User: What surface does this minibinder cover on its target, the bacterial sulfurtransferase complex subunit TusB?

Target sequence: MLVLIKSSPDTDEGRRGLKMARDLSADIVFLQDGVYFALSEMIDGFCGTAYATEEDLALRGLRDRVNGVKVVGWEELVDMMADEEKVIGAI

Starting binder, 69 residues: MLSRIFKKELAELLQYILNNADSEDPEEFISEIEKIVNEIYEKTSSSASKKEFEFFSKKLFEAAIGFLQ

Predicted structure:
């Protein structure tokens, strides 16, 4: 199960998305402003695998500052979504 | 296998969904996604795994609806 989070850690949407992924024991993909989660301790203790897109990290100058996430490209993300039984867009 | 033939087109569609998920017109947003899906589907009618494309497109629609809420 894969949860997509496109909203930053300082939004209700982003925080609800992370809580949802924890409650469902899902893996997470951080997209757009969601990649800022990779700089925060908010994912400390997360049991699933966390990913962030390279493009979104690079656009924000974060590529060399990430911690605890795997960096993926857009085509790799499509492969991940194709392999998952369920993909959830976090509100 | 979905990935090789349509991966670029599906990646572009995913990026479109993400860039437009805060649309002020949800019906137009969903309609544009359907239009793009149909265009990709038309390209696959001659060579591709349409069943895998249909399953992937359902995941994209579900994700898009989730982002609109």
């Amino acid at each position: 199960m894969l949860v997509l989070i496109k909203s930053s850690p300082d939004t209700d949407e982003g925080r609800r998305g992370l809580k949802m992924a924890r409650d469902l024991s899902a893996d997470i993909v951080f997209l757009q402003d969601g990649v800022y989660f990779a700089l925060s301790e908010m994912i400390d203790g997360f049991c699933g695998t966390a990913y962030a897109t390279e493009e979104d990290l690079a656009l924000r100058g974060l590529r060399d500052r990430v911690n605890g996430v795997k960096v993926v490209g857009w085509e790799e993300l499509v492969d991940m979504m194709a392999d998952e039984e369920k993909v959830i867009g976090a509100i | 296998m979905l990935s090789r033939i349509f991966k670029k087109e599906l990646a572009e569609l995913l990026q479109y969904i993400l860039n437009n998920a805060d649309s002020e017109d949800p019906e137009e947003f969903i309609s544009e996604i359907e239009k793009i899906v149909n265009e990709i589907y038309e390209k696959t009618s001659s060579s591709a795994s349409k069943k895998e494309f249909e399953f992937f497109s359902k995941k994209l629609f579900e994700a898009a609806i989730g982002f609109l809420q």

Reply: It covers a helical patch of TusB around Trp74, Val78 and Met81, neighbouring strands bearing Leu4, Leu31 and Val87, and nearby loops, mainly using its first and third helices. All structures and outcomes here are computed predictions, with no laboratory measurement behind them. Each round alters the parent sequence, the best binder so far.

User: The first round is E62M/A63G/G66A. These binder positions only graze the target: Glu62 at Val87, Ala63 at Leu4 and Gly89, and Gly66 at Gly89 and Ile91. If built, would the variant beat the parent sequence?

Reply: Probably not; it is predicted to fall short. It finds no reliable placement, so its contacts are unknown. Glycine may loosen the helix, but the three effects cannot be separated.

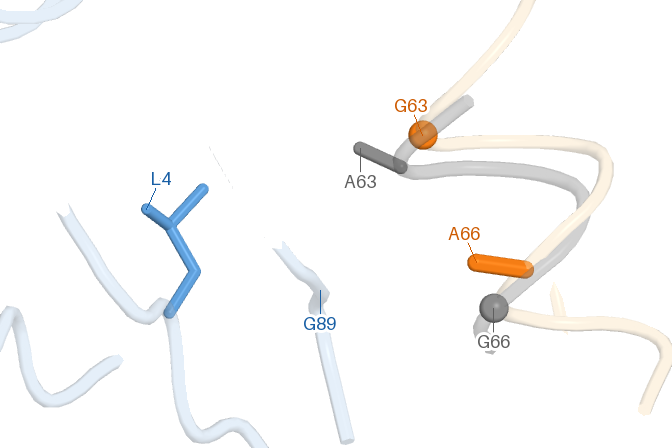
A63G and G66A near target Leu4 and Gly89, with old side chains gray, new ones orange and target residues blue. Dashes in these pictures mark polar contacts in a single prediction; the text follows the consensus of the predictions, so the two can differ.

User: Binder Lys59 hydrogen-bonds to the target backbone at Met81, Ala82 and Glu84 and rests against Val87. What would you expect from K59W?

Reply: Expect weaker binding. Tryptophan lies against target Met81 and Val87 without those hydrogen bonds, and binder Phe67 loses target Leu4. Lysine's amine probably suits the carbonyls exposed where the target helix ends, a role the ring cannot fill.

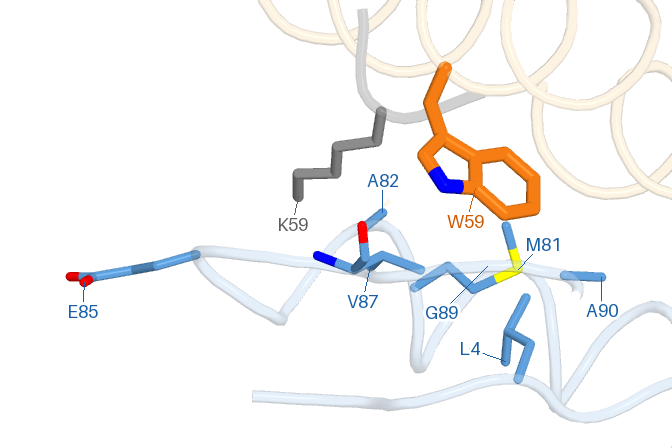
K59W beside target Met81, Ala82, Glu85 and Val87.

User: Binder Leu10 touches target Val78, and binder Asn19 hydrogen-bonds to target Gln32. Is L10F/N19S a gain-of-binding variant?

Reply: No, predicted binding is neutral, so the parent sequence stays. Phenylalanine keeps the Val78 contact, serine only brushes Gln32, and binder Leu18 gains target Lys6. Both changes seem tolerated, unless they offset each other.

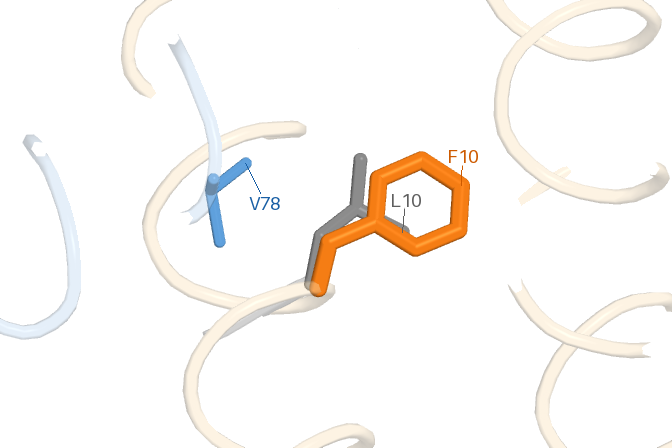
L10F beside target Val78.

User: Binder Lys7 lies against target Glu75 and forms a salt bridge with Asp79, while binder Ala11 sits on target Trp74. Briefly, K7L/A11D and binding?

Reply: It is predicted to impair binding severely, leaving no dependable pose. Leucine cannot pair with Asp79, and aspartate would put a charge against an aromatic ring near acidic Glu75. Either could be responsible.

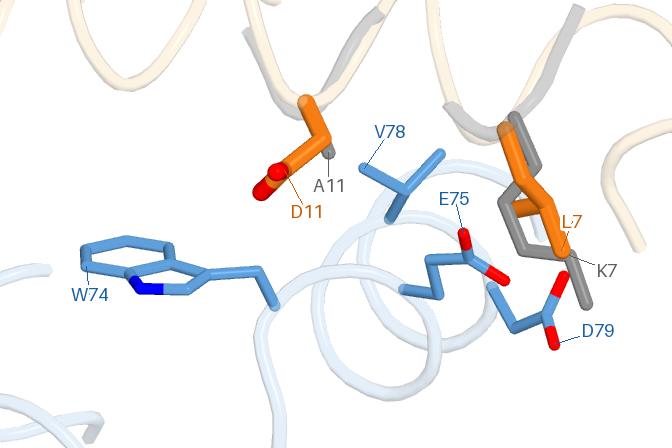
K7L/A11D laid onto the earlier design's pose, with target Trp74, Glu75, Val78 and Asp79.

User: Binder Leu18 touches target Leu31 and Trp74 and makes a backbone hydrogen bond with Gln32, which binder Asn19 also hydrogen-bonds to. Does L18V/N19K hurt binding?

Reply: No, it is predicted to help, and it becomes the parent sequence. Valine nestles against target Leu31, Gln32 and Trp74, while lysine forms a salt bridge with target Glu55. A compact side chain may fit better, or the charge pair may contribute; this round cannot say which.

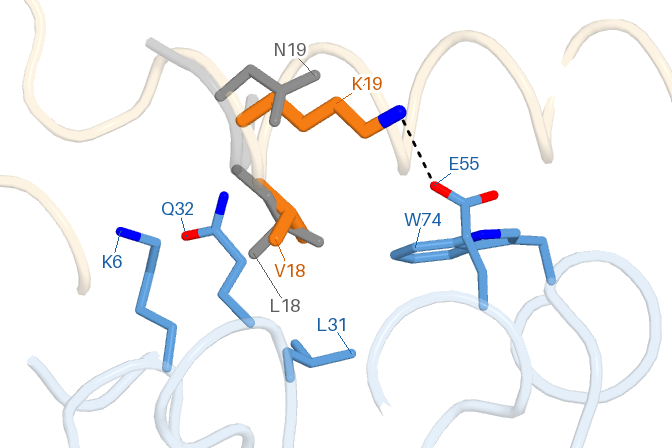
L18V/N19K with target Lys6, Leu31, Gln32, Glu55 and Trp74.

User: Binder Leu2 touches target Ala82, Lys7 now meets target Val78 as well as Glu75 and Asp79, and Phe55 skims target Glu84 and Glu85. Would L2N/K7L/F55Y outdo the parent sequence?

Reply: Probably not; the prediction puts it far behind. Asparagine has no lasting contact and tyrosine only grazes the target. Leucine keeps Glu75 and Val78 but loses the Asp79 salt bridge, which binder Arg4 picks up. Both variants containing K7L fare badly, suggesting that lysine matters here, though neither isolates it.

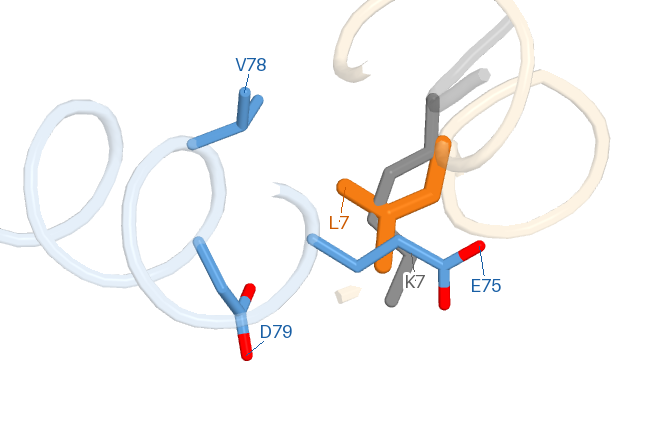
K7L beside target Glu75, Val78 and Asp79.

User: In the parent sequence, Arg4 has no stable contact, and Phe56 covers target Val78, Met81 and Ala82. What should R4K/F56M do?

Reply: Expect stronger binding, and this pair is carried forward. The new lysine stays clear of the target, and methionine keeps Met81 and Ala82. Binder Phe55 gains target Ala82, while binder Lys59 and Leu60 pack against Met81, Lys59 giving up Val87. Flexible methionine may let the helix settle differently, although R4K could contribute too.

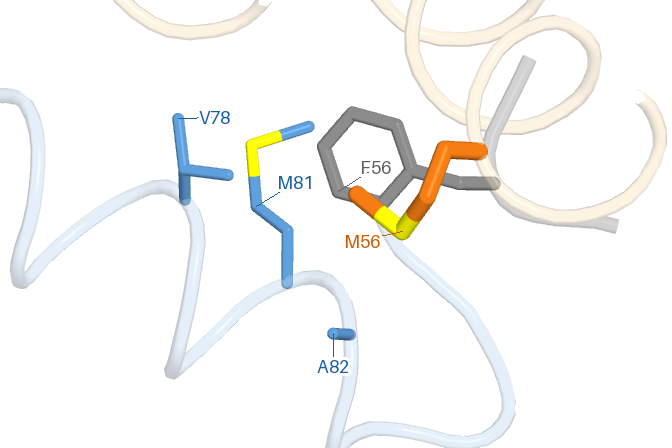
F56M beside target Val78, Met81 and Ala82.

User: Binder Lys8 skims target Glu75, Lys19 pairs with target Glu55, and Phe55 touches target Ala82. Does K8F/K19P/F55S count as a gain?

Reply: No, it shows a large predicted loss. Phenylalanine still only skims Glu75, proline drops the salt bridge and just brushes target Gln32, and serine leaves Ala82. Proline may also distort the end of the first helix, but the blame cannot be assigned.

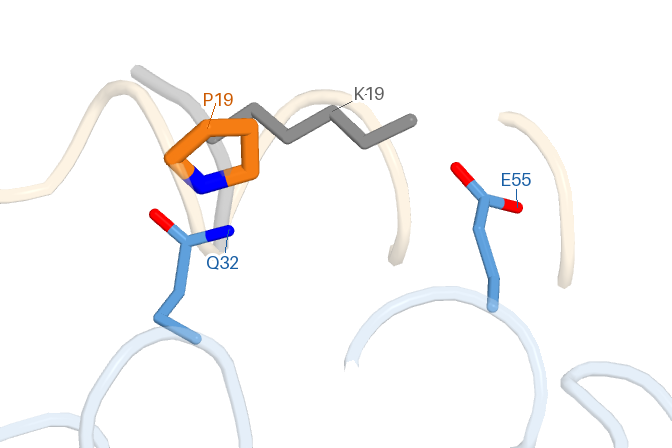
K19P with target Gln32 and Glu55.

User: Binder Leu10 rests on target Val78, and Leu14 on target Trp74, Leu77 and Met81. In brief, how does L10I/L14F affect binding?

Reply: It impairs predicted binding. Both keep their partners, and phenylalanine also reaches target Leu4, but binder Leu60 loses Met81. The ring may crowd its neighbours, or branched isoleucine may suit the helix less well.

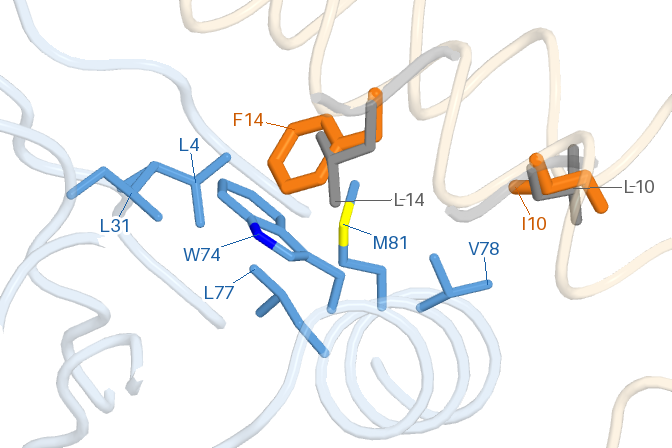
L10I/L14F with target Leu4, Leu31, Trp74, Leu77, Val78 and Met81.

User: Binder Ala63 makes only glancing contact with target Leu4 and Gly89. Does A63V hurt?

Reply: No, the prediction improves, and A63V joins the parent sequence. Valine packs against target Leu4 and Val87. Its extra methyl groups probably fill nonpolar space over the strands that alanine leaves open.

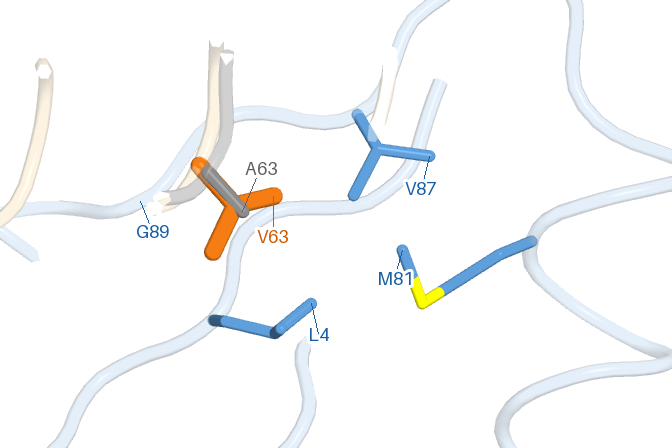
A63V with target Leu4, Met81, Val87 and Gly89.

User: Binder Leu2 sits against target Ala82. Assuming L2W were built, would it bind better?

Reply: Probably not; it is modelled as weaker. Tryptophan touches target Val78 and Ala82 and hydrogen-bonds to Asp79, while binder Phe55 loses Ala82. Its bulk may displace that neighbour, though the contacts do not fully explain the decline.

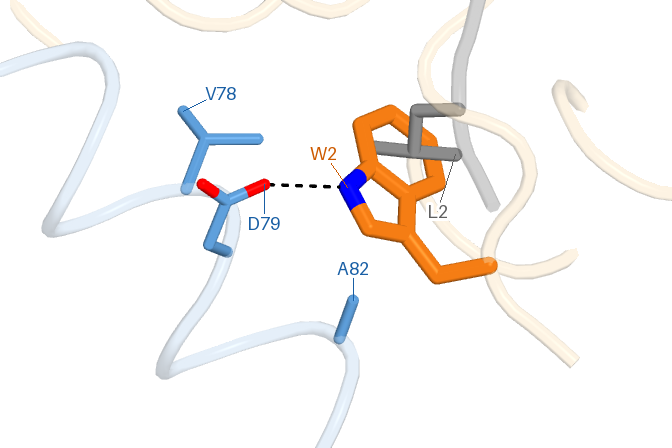
L2W with target Val78, Asp79 and Ala82, the old binder laid onto the new pose.

User: Binder Phe55 touches target Ala82, Phe67 spans target Leu4, Lys6, Gly89 and Ala90, and Gln69 grazes target Ile91. What do you expect of F55E/F67V/Q69L?

Reply: Expect much weaker binding. The new glutamate and leucine hold no contacts, and valine keeps only Lys6 and Ala90. Elsewhere, binder Val18 loses target Trp74 and binder Leu60 loses target Met81. Valine seems too small to cover the strands, and glutamate may be repelled by nearby target acids.

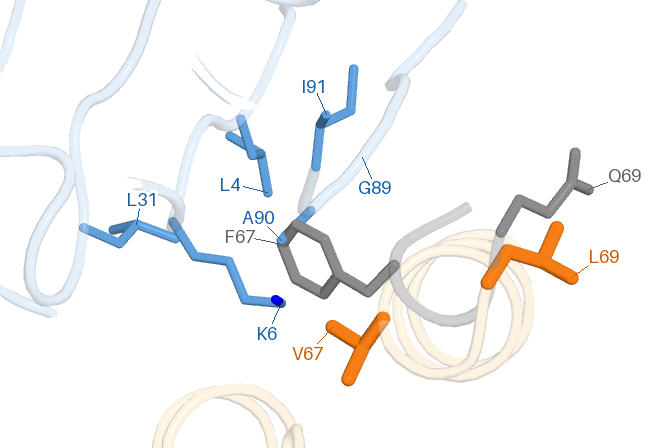
F67V and Q69L with target Leu4, Lys6, Gly89, Ala90 and Ile91.

User: Binder Lys19 has its salt bridge to target Glu55, and Ser45 has no regular target partner. Should K19A/S45K be considered a gain?

Reply: No, computed binding is about even, and the parent sequence stands. Alanine only brushes target Gln32, and the new lysine makes no steady contact. The salt bridge therefore looks dispensable, hinting that valine mattered more in L18V/N19K.

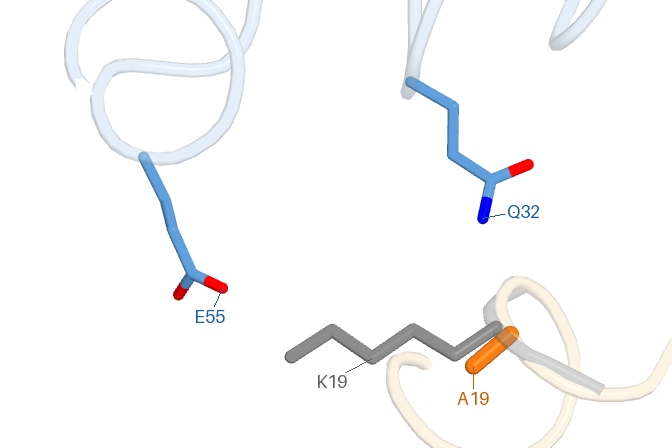
K19A with target Gln32 and Glu55.

User: Binder Gln15 lies on target Trp74, and Val18 on target Leu31, Gln32 and Trp74. Briefly, Q15F/V18Q?

Reply: The pair is predicted to impair binding. Phenylalanine touches target Glu55 and Trp74, while glutamine keeps Trp74 and hydrogen-bonds to Gln32 but leaves Leu31. Binder Leu14 also loses target Met81, and Val63 loses target Val87. The new polar bonds may not repay the disturbed nonpolar packing.

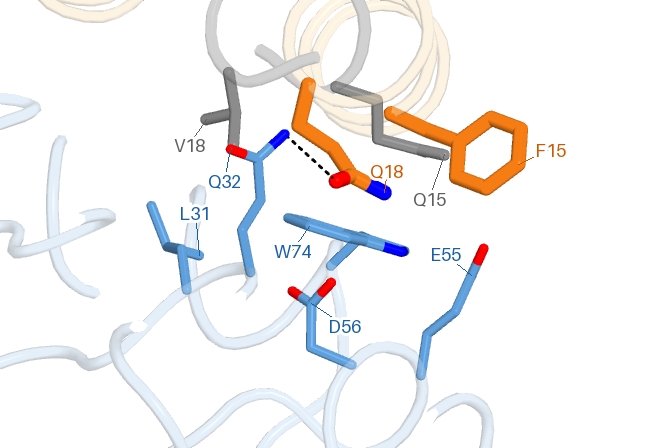
Q15F/V18Q with target Leu31, Gln32, Glu55, Asp56 and Trp74.

User: Does Q15V alone hurt binding, given that binder Gln15 leans on target Trp74?

Reply: No, predicted binding is essentially unchanged, so glutamine stays. Valine also touches Trp74, which suggests that this contact does not need the amide.

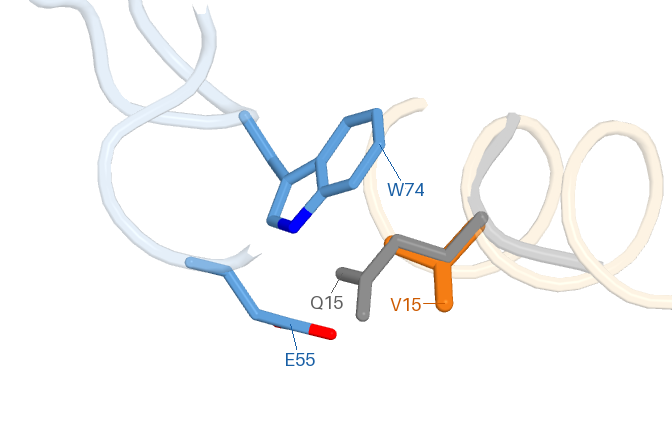
Q15V with target Glu55 and Trp74.

User: Binder Phe67 lies across target Leu4, Lys6, Gly89 and Ala90. Would F67Y beat the parent sequence?

Reply: Probably not; it falls short in the prediction. Tyrosine keeps the last three and adds target Ile91, but trades packing on Leu4 for a hydrogen bond to its backbone. Burying the hydroxyl may cost more than that bond returns.

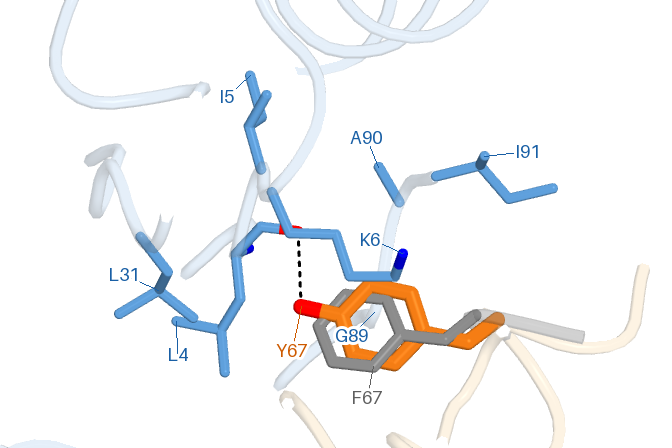
F67Y with target Leu4, Lys6, Gly89, Ala90 and Ile91.

User: What would you expect if binder Leu2, which touches target Ala82, were changed by L2K?

Reply: Expect roughly unchanged binding, so it is not adopted. Lysine makes no lasting contact, and binder Met1 takes over Ala82. The flexible terminus apparently compensates.

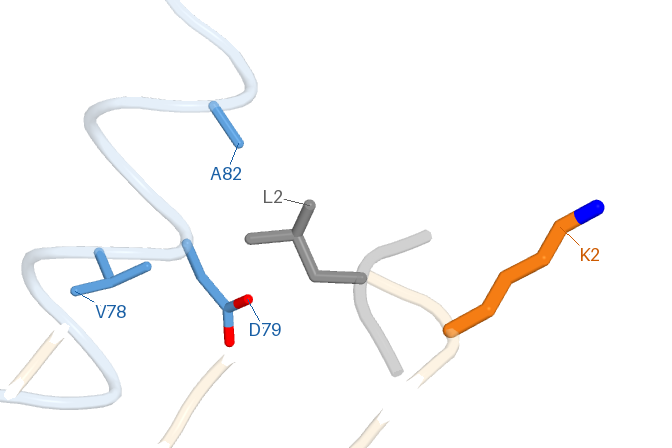
L2K with target Val78, Asp79 and Ala82.

User: Binder Leu10 meets target Val78, Val63 meets target Leu4 and Val87, and Gln69 skims target Ile91. Does L10I/V63N/Q69L gain binding?

Reply: No, the predicted loss is large. Isoleucine keeps Val78, leucine finds no partner, and asparagine only grazes the strands, while binder Phe67 loses Leu4. A polar amide in nonpolar space is a plausible cause, but L10I and Q69L each appear in another weaker variant too.

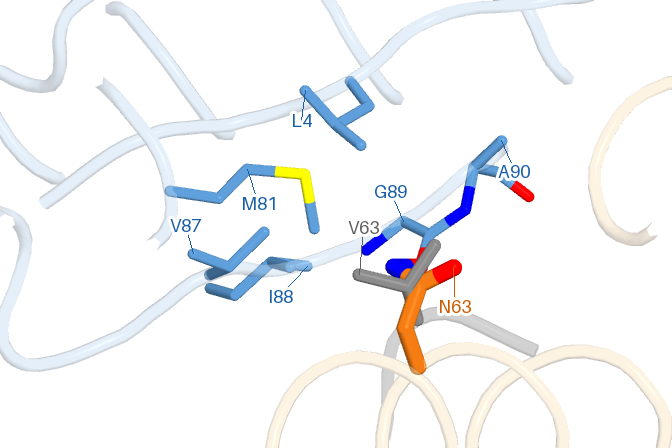
V63N with target Leu4, Met81, Val87, Gly89 and Ala90.

User: Binder Ile5 and Asp25 have no steady target contacts, and Leu60 touches target Met81. In short, I5L/D25Q/L60F and binding?

Reply: It improves predicted binding and becomes the parent sequence. Phenylalanine stays on Met81, and the other two remain off the interface. Binder Ala21, Phe55 and Val63 lose target Lys6, Ala82 and Leu4, respectively. An aromatic ring can pair well with methionine, but the contacts do not explain the gain, and L60F is not isolated.

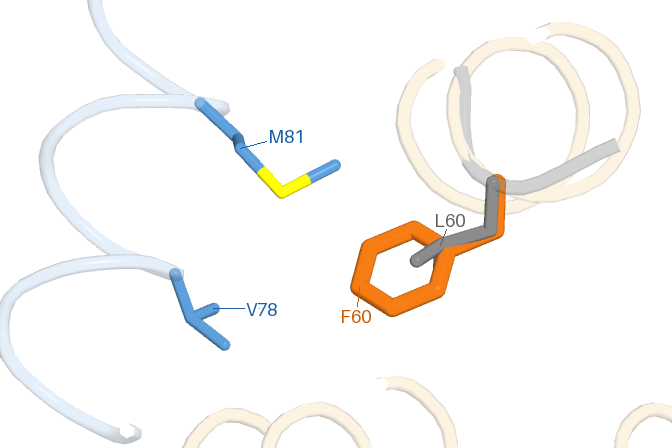
L60F beside target Val78 and Met81.

User: Which design comes out best overall?

Reply: That one, carrying R4K/I5L/L18V/N19K/D25Q/F56M/L60F/A63V. It has a confidently modelled interface and is predicted to bind far better than the starting binder.

Final sequence: MLSKLFKKELAELLQYIVKNADSEQPEEFISEIEKIVNEIYEKTSSSASKKEFEFMSKKFFEVAIGFLQ

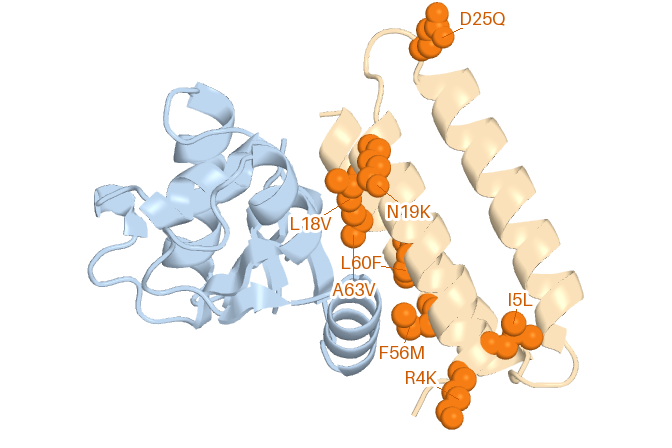
The whole final complex, with the target pale blue, the binder pale orange and side chains that differ from the start as orange spheres.

User: So what does TusB want from a binder?

Reply: The predictions favor closely fitted nonpolar side chains. On the binder's first helix, Leu10, Ala11, Leu14 and Val18 cover the patch formed by target Leu31, Trp74, Leu77, Val78 and Met81. On the third, Met56 and Phe60 meet target Ala82 and Met81, Val63 meets Val87, and Phe67 spans Leu4, Lys6, Gly89 and Ala90. Valine at 63 and phenylalanine at 67 have direct support from single substitutions.

They also favor lysine at binder position 59, facing the target's backbone, and, less certainly, at 7, facing target Asp79. Binder positions 2, 15 and 19 tolerate some variation.

The predictions argue against tryptophan at binder positions 2 and 59 and tyrosine at 67. Combined substitutions also cast doubt on polar residues at 11, 18 and 63, a ring at 14, proline at 19 and valine at 67. Here, an added contact or hydrogen bond does not by itself mean better predicted binding.